# Tuning a minibinder against a peptidase M15B domain

A tryptophan in a loop is the landmark of this site on the peptidase M15B domain-containing protein of a Verrucomicrobiota bacterium. We followed an 88-residue minibinder through a series of changes, comparing each design with the best so far, the reference. The structures, and every judgment of stronger or weaker binding, were computed rather than measured.

Target sequence: MSQAKYDERTEQHIASLQPDFADRVRQWLAECRQQGLNPYIHFGSRSIEEQRKLRQKFLAGGPKAVDPERSYHCYGRAFDWVNITDADGGDAGLAWDDDKTYAKGTHIGAQFQIVGIGSGDNDHLQDARFGTFADLPRSEFGSFPA

Starting binder: MTYAEMVSELKDLARRLAEAPSEEEAARLIDELTRVVEENKEGNAMAGPLLEALESAREHLAEGNLDQVRAIAREMQGILRRANSPRH

Here is the predicted structure of the unmutated complex.
Amino acid sequence: MSQAKYDERTEQHIASLQPDFADRVRQWLAECRQQGLNPYIHFGSRSIEEQRKLRQKFLAGGPKAVDPERSYHCYGRAFDWVNITDADGGDAGLAWDDDKTYAKGTHIGAQFQIVGIGSGDNDHLQDARFGTFADLPRSEFGSFPA
Amino acid sequence: MTYAEMVSELKDLARRLAEAPSEEEAARLIDELTRVVEENKEGNAMAGPLLEALESAREHLAEGNLDQVRAIAREMQGILRRANSPRH
């Protein structure tokens, strides 16, 4: 996939986030690029129904998934990303297994109130302005830009 | 099929694609990978990333770039090694 196509899809996912969080994610993205990363954001906001399907898969023996009410994705306050390993953004691989890139992106996030969650979901970053899902505005549950 | 069976089948197909000896075999494996992912995509957070990788692999195969198809297969192996990651 070309760098232009990665950029287009990254913008689509950022645009799905709550506007104030999206602004900080764009700052995070710019800072990552200054520090030698090239993030691809492969997911942004997630519908309640989509998260419910992930939860149902878990209950049927799949990977762990939280209830929709506990997912920052369902409030437009989380994104998933991966580092692009080719500087030209051509047909380079995505660094799905490179924990150093995730750790660096998470470290950079701190200055923009963006935080990781650990627990084996390394590509997931979320809005540090809310310390737990209970702090998220209920009006944002399932309600975010398309 | 169960989630574990799907992951096991996808891992085998991705390995075979990374080792594909010809464009004809690569085409067959890309089609089979796509079928398995599409049939099992509901509630599967890997489905999006895997289908994006397969789209790119088809584009490269159409251009005769078999080495890039094999590189994308190794990327897919990376996705599949994280198959049991929690979904937050």

The binder's third and fourth helices both lay against that tryptophan, the target's Trp96, while its tail reached target residues Val66 and Asp121.

## Design 1

The binder's isoleucine 79, which lay against target Trp96, went to threonine, and proline 86, resting on target Gly120, to valine. The pair was classed as strongly affinity-reducing in the prediction. No reliable binding pose emerged. A more polar neighbour for the tryptophan or a looser tail could be responsible.

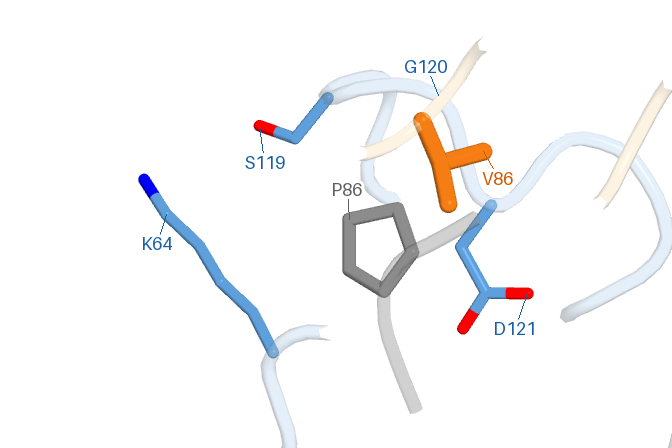
Proline 86 (gray) to valine (orange), overlaid on the earlier pose, with target Lys64 and Gly120 in blue. Each close-up shows one of several predicted models, with close polar atoms joined by dashes; the text follows the consensus of the predictions, so the two can differ.

## Design 2

Glutamate 55 went to arginine and glutamate 59 to proline. Both had formed salt bridges with target Lys5, the former also with Arg9. In the model, this appeared to leave the binder far worse at binding. It could not be placed with confidence, perhaps because arginine faced positive charges or because proline disturbed the third helix.

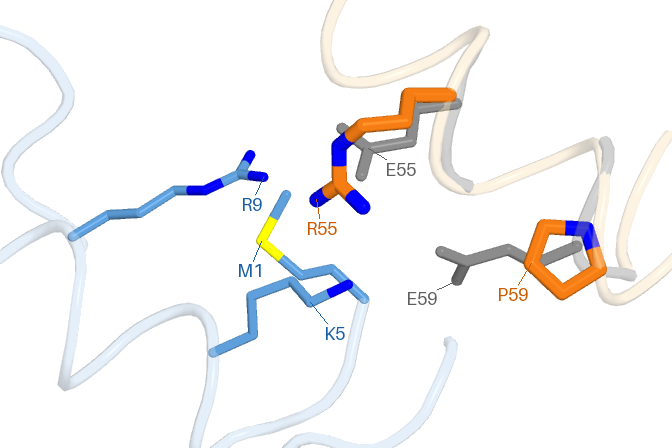
Glutamate 55 to arginine and glutamate 59 to proline, overlaid on the earlier pose beside target Lys5 and Arg9.

## Design 3

Tyrosine 3, lying on target Gly62 and Pro63, became leucine, and serine 56, hydrogen-bonded to the backbone of target Met1, became alanine. The predicted outcome was a large loss of affinity. The pose was uncertain, and losing either the flat ring or the serine hydroxyl might explain it.

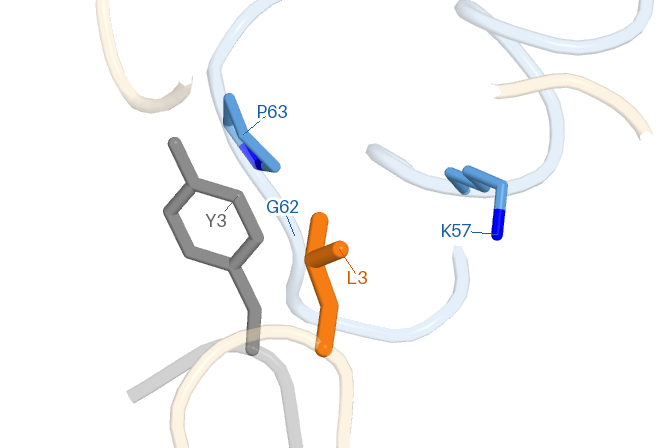
Tyrosine 3 to leucine, with target Lys57, Gly62 and Pro63.

## Design 4

Histidine 60, hydrogen-bonded to target Asp91, became glutamine. Arginine 87, which touched target Ala65 and paired backbones with Lys64 and Val66, became lysine. The computed classification was sharply affinity-reducing, with no dependable pose. Lysine can make the same backbone bonds and glutamine can still donate a hydrogen bond, so the contacts did not readily explain this.

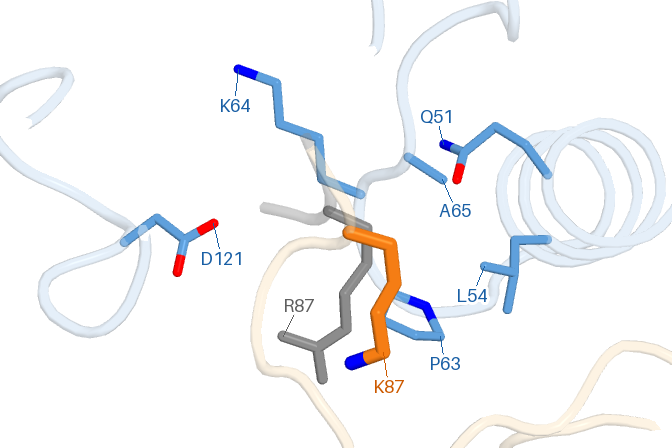
Arginine 87 to lysine, with target Lys64, Ala65 and Asp121.

## Design 5

Glutamate 42, which contacted target Lys53 and Lys57, went to valine. Glutamate 52, which touched target Met1, paired with Arg9 and hydrogen-bonded to Tyr40, went to arginine. As modelled, the binder became much worse at binding and found no convincing position. Both acids had sat beside basic residues, so charge mismatch was a likely cause.

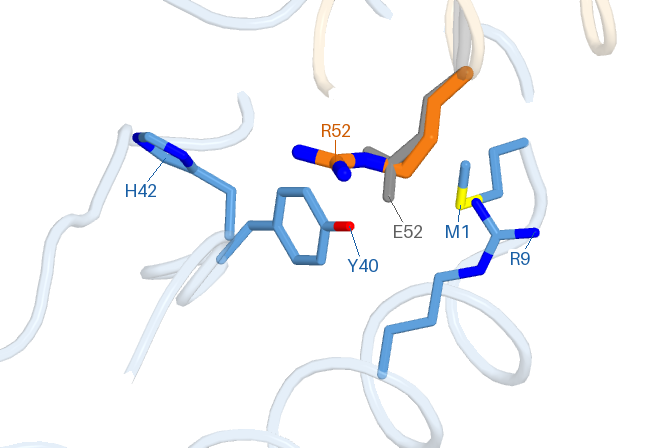
Glutamate 52 to arginine, overlaid on the earlier pose near target Met1, Arg9 and Tyr40.

## Design 6

Arginine 82, which lay on target Trp96 and bonded to its backbone, became glutamate. Alanine 83, just grazing target Pro63, became threonine. A steep loss of affinity was predicted, and the placement was unreliable. Putting an acid near target Asp97 may have been costly, although the threonine could have contributed.

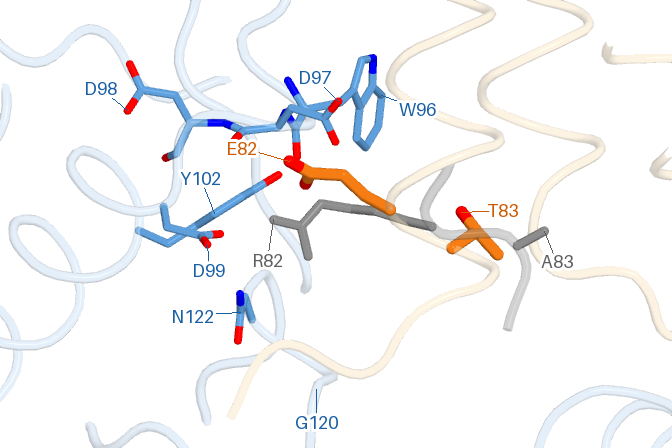
Arginine 82 to glutamate and alanine 83 to threonine, overlaid on the earlier pose with target Trp96 and Asp97.

## Design 7

Glutamine 68, which leaned on target Asp91, went to glycine, and serine 85, hydrogen-bonded to the backbone of target Gly120, to arginine. The prediction classed the pair as affinity-enhancing, and it became the reference.

Gly68 made no lasting contact, but Arg85 formed salt bridges with target Asp121 and Asp123, and the binder's Arg82 gained packing against target Asp97. Matching that acidic loop with a positive charge seemed the likelier source of the gain, though neither change was tested alone.

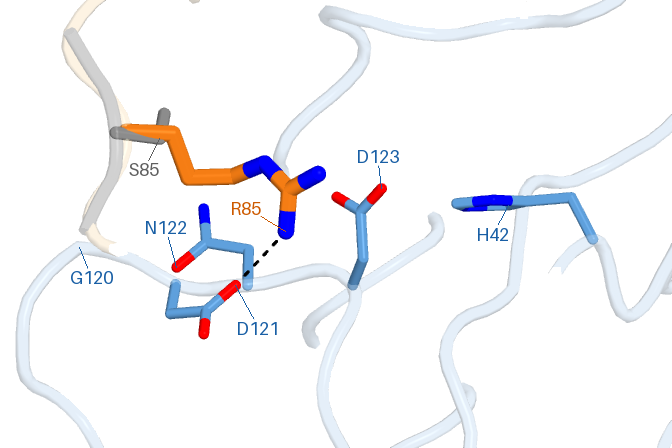
Serine 85 to arginine, with target Gly120, Asp121 and Asp123.

## Design 8

On the new reference, glycine 43 went to asparagine and asparagine 44 to proline. Both loop residues had only skimmed the target helix around Leu54. The model suggested a far poorer binder, with no trustworthy pose. With so little contact to lose, the cause may have been loop geometry, since glycine permits unusual backbone angles and proline restricts them.

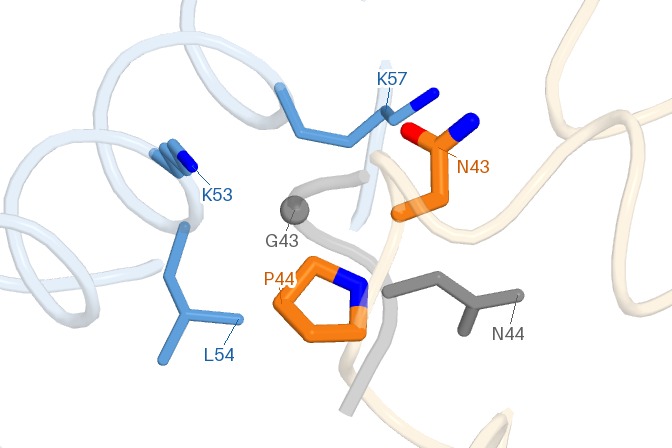
Glycine 43 to asparagine and asparagine 44 to proline, overlaid on the earlier pose by target Lys53, Leu54 and Lys57.

## Design 9

Glutamate 52, the partner of target Met1, Arg9 and Tyr40, became alanine, and asparagine 84, marginally in contact with target Pro63, became serine. The expected outcome was a major loss of affinity. No clear pose was found. Alanine brings no repelling charge, so simply removing the carboxylate may have been enough, although the serine could not be excluded.

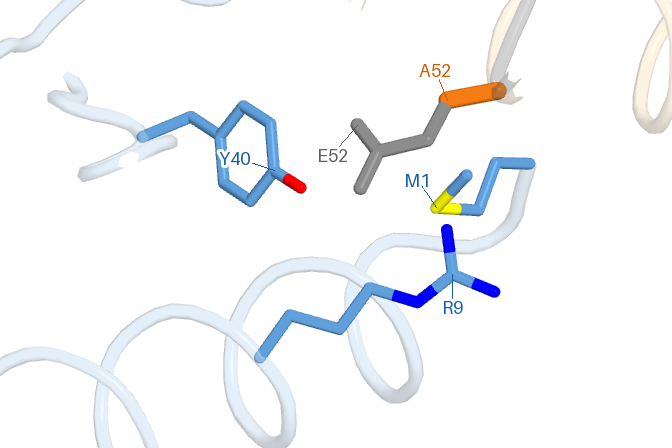
Glutamate 52 to alanine, overlaid on the earlier pose with target Met1, Arg9 and Tyr40.

## Design 10

Glycine 43, at the fringe of target Lys53, Leu54 and Lys57, went to valine. Histidine 88, which lay against target Val66 and Ile117 and hydrogen-bonded to Ser71 and Asp121, went to serine. This design was computed to be strongly affinity-reducing.

The binder shifted. Val43 met target Ala60, while Ser88 kept bonds to target Ser71 and Asp121 but traded the hydrophobic contacts for His124. The binder's Pro49 left target Trp96, and its Glu42 lost a salt bridge to target Lys53. Either a bulkier loop or a smaller terminal residue might have unseated it.

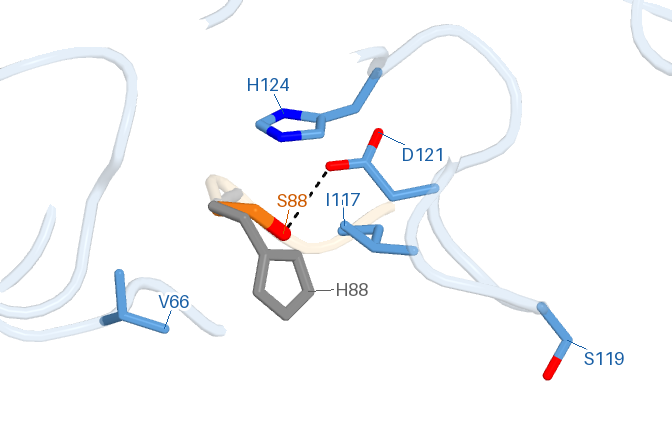
Histidine 88 to serine, with target Val66, Ile117, Asp121 and His124.

## Design 11

Asparagine 40, which had no persistent target contact, became isoleucine, and isoleucine 79, on target Trp96, became methionine. In the model, binding appeared much worse, and the pose was unresolved. A flexible methionine may fit the indole less well than a branched isoleucine, or the other change may have disturbed the binder's second helix.

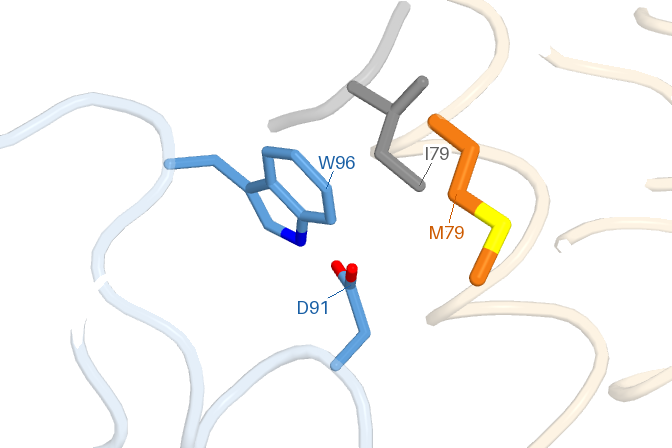
Isoleucine 79 to methionine, with target Asp91 and Trp96.

## Design 12

Tyrosine 3, on target Gly62 and Pro63, went to tryptophan, and alanine 53, without a stable target contact, to serine. The predicted outcome was a gain of affinity, and both changes were carried into the new reference.

Trp3 kept the old contacts and also reached target Lys57, whereas Ser53 still had no regular partner. The larger ring probably covered more of this surface, which would fit the poor showing of the leucine design, though an indirect effect of the serine remained possible.

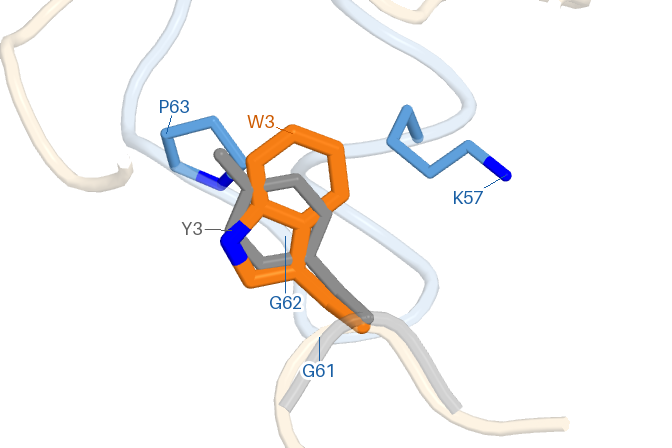
Tyrosine 3 to tryptophan, with target Lys57, Gly62 and Pro63.

## Design 13

Glutamate 42, salt-bridged to target Lys53, became tryptophan. Glutamate 75, which touched target Leu94 and bonded to its backbone, became tyrosine. The modelled classification was heavily affinity-reducing.

In a shifted pose, Trp42 contacted target Lys53, Gln56 and Lys57, and Tyr75 lay on target Gly90 and Asp91. The binder's Pro49 lost target Trp96, and its Glu52 lost target Met1 and Tyr40. Accommodating the rings apparently cost established contacts.

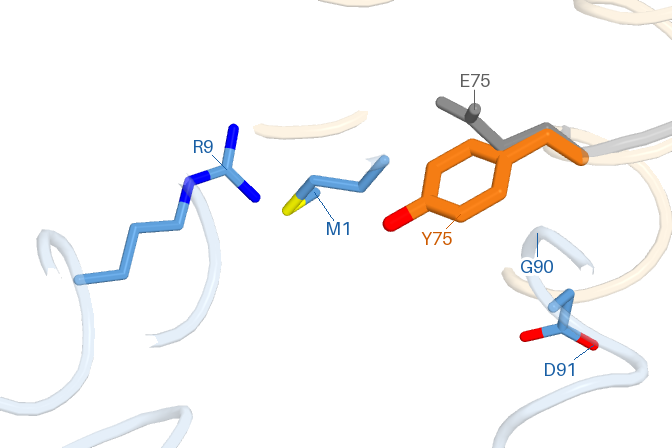
Glutamate 75 to tyrosine, with the old binder overlaid on the new pose near target Gly90 and Asp91.

## Design 14

Glutamate 52 went to isoleucine and glutamate 55 to asparagine. Both had paired with target Arg9, and the former also contacted Met1 and Tyr40. The binder looked far weaker in the model and had no well-defined placement. As with arginine and alanine at position 52, the missing negative charge was a plausible cause.

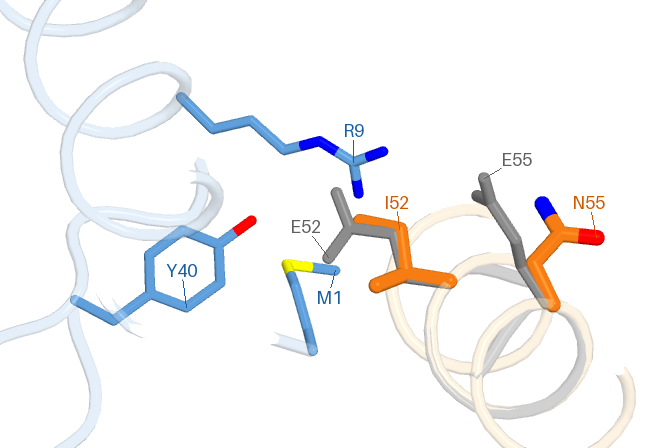
Glutamate 52 to isoleucine and glutamate 55 to asparagine, overlaid on the earlier pose with target Arg9 and Tyr40.

## Design 15

Glutamate 42, paired with target Lys53, became arginine. Arginine 82, by now engaging target Trp96, Asp97, Tyr102 and Asp123, became histidine. The prediction was a large drop in affinity, without a credible pose. The new arginine may have repelled the lysine, and histidine, shorter and mostly neutral, probably could not sustain the old network.

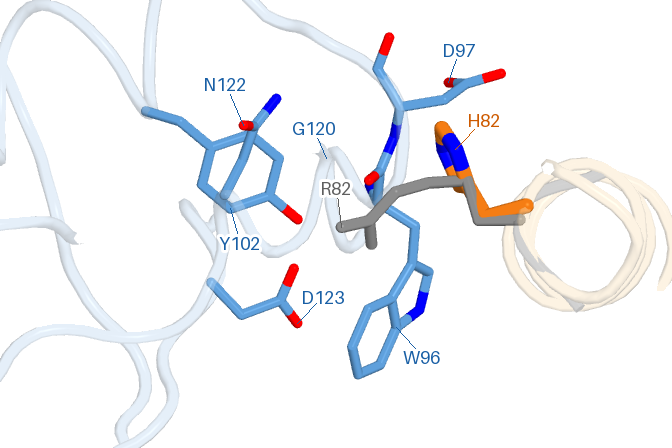
Arginine 82 to histidine, overlaid on the earlier pose with target Trp96, Asp97, Tyr102 and Asp123.

## Design 16

Glutamate 42, the partner of target Lys53, went to alanine, and alanine 45, lightly brushing target Leu54, to lysine. Computation classed the pair as severely affinity-reducing.

Ala42 only grazed target Lys57, and Lys45 lay on target Leu54, close to the positive Arg46. The binder's Arg82 and Arg85 also lost some contacts. The missing salt bridge and the new repulsion could both have mattered.

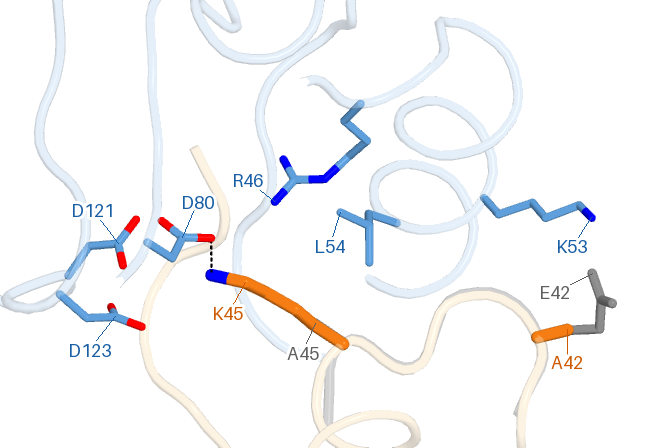
Alanine 45 to lysine and glutamate 42 to alanine, with target Arg46, Lys53 and Leu54.

## Design 17

Arginine 82, which spanned target Trp96, Asp97, Tyr102 and Asp123, became isoleucine. Arginine 85, bridging target Asp121 and Asp123, became glutamate. In the model, this left the binder much less able to bind.

Ile82 still lay against target Trp96 and Asp97 but made no polar bonds, and Glu85 hardly met the acidic loop. The binder's Arg87 picked up target Asp123 while leaving Ala65. This region seemed to need positive charge as well as packing.

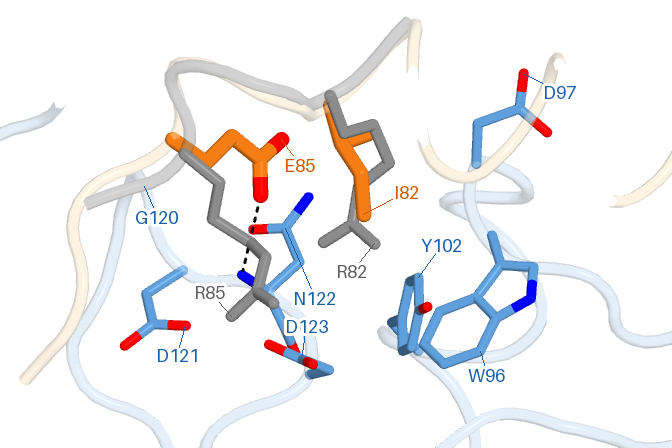
Arginine 85 to glutamate and arginine 82 to isoleucine, with target Trp96, Asp121 and Asp123.

## Design 18

Proline 49, on target Trp96, went to methionine, and proline 86, on target Gly120, to glutamate. The predicted outcome was a loss of affinity, clear but milder than the earlier ones.

Both kept their partners, with Met49 adding target His42 and Glu86 adding target Lys64 and a backbone bond to Gly120. The tail gained other contacts too. However, the binder's Glu52 lost target Met1 and Tyr40, and its Glu55 lost target Arg9, which may have outweighed the additions.

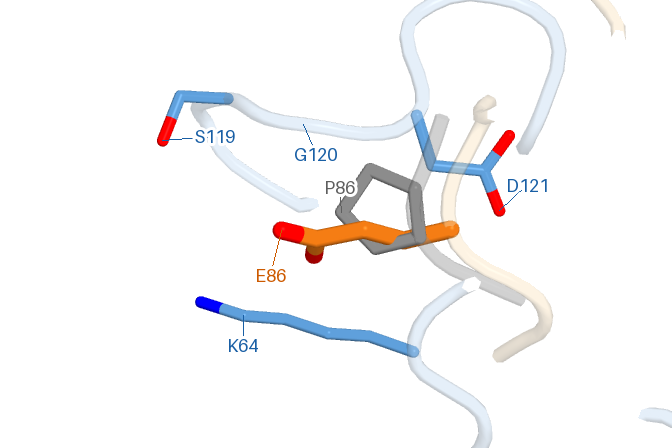
Proline 86 to glutamate, with target Lys64 and Gly120.

## Design 19

Glycine 43, scarcely touching target Lys53, Leu54 and Lys57, became serine, and isoleucine 79, against target Trp96, became valine. The pair was predicted to be strongly affinity-reducing, and no secure pose emerged. The loop may require glycine, or the tryptophan may need isoleucine's exact shape; both readings fitted the earlier designs.

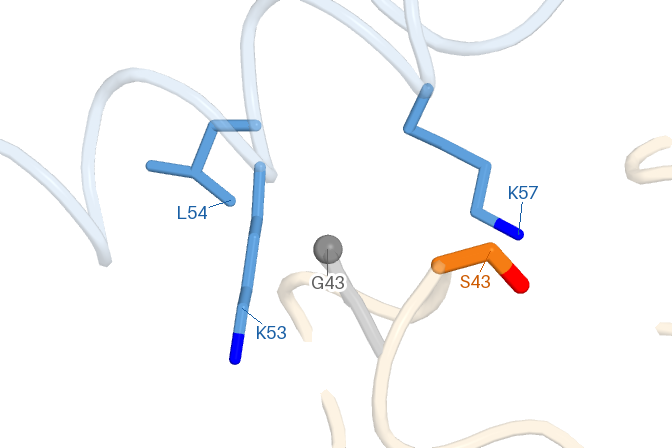
Glycine 43 to serine, overlaid on the earlier pose with target Lys53, Leu54 and Lys57.

## What this target wants

Design 12 was the best overall, with a confidently modelled interface and far better predicted binding than the start. It carried tyrosine 3 to tryptophan, alanine 53 to serine, glutamine 68 to glycine and serine 85 to arginine.

Final binder: MTWAEMVSELKDLARRLAEAPSEEEAARLIDELTRVVEENKEGNAMAGPLLESLESAREHLAEGNLDGVRAIAREMQGILRRANRPRH

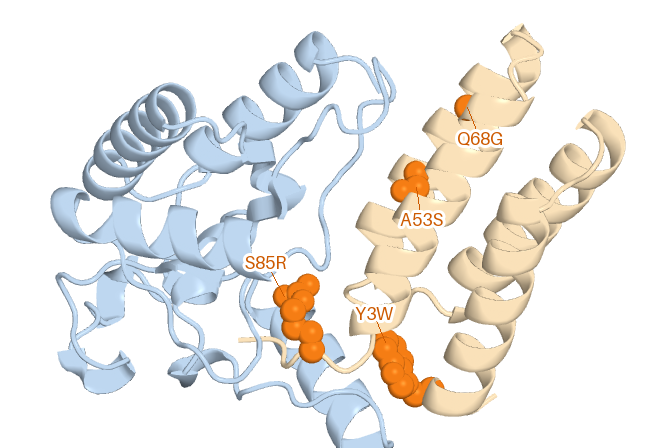
The final complex, with the target pale blue, the binder pale orange and the side chains changed from the start as orange spheres.

Because changes came in pairs, preferences at single positions remained inferences. The predictions chiefly favored matched charges: binder arginines at 82 and 85 against the target's Asp121 and Asp123 loop, glutamates at 52 and 55 against target Arg9, and a glutamate at 42 against target Lys53.

For packing, they favored keeping the binder's Pro49 and Ile79 on target Trp96, a large aromatic at position 3 over target Gly62 and Pro63, and histidine at 88 against target Val66 and Ile117, with glycine retained at binder position 43. They argued against removing or reversing the paired charges, placing a lysine near target Arg46, introducing proline into the third helix, and gaining local contacts at the price of that helix's hold on the target.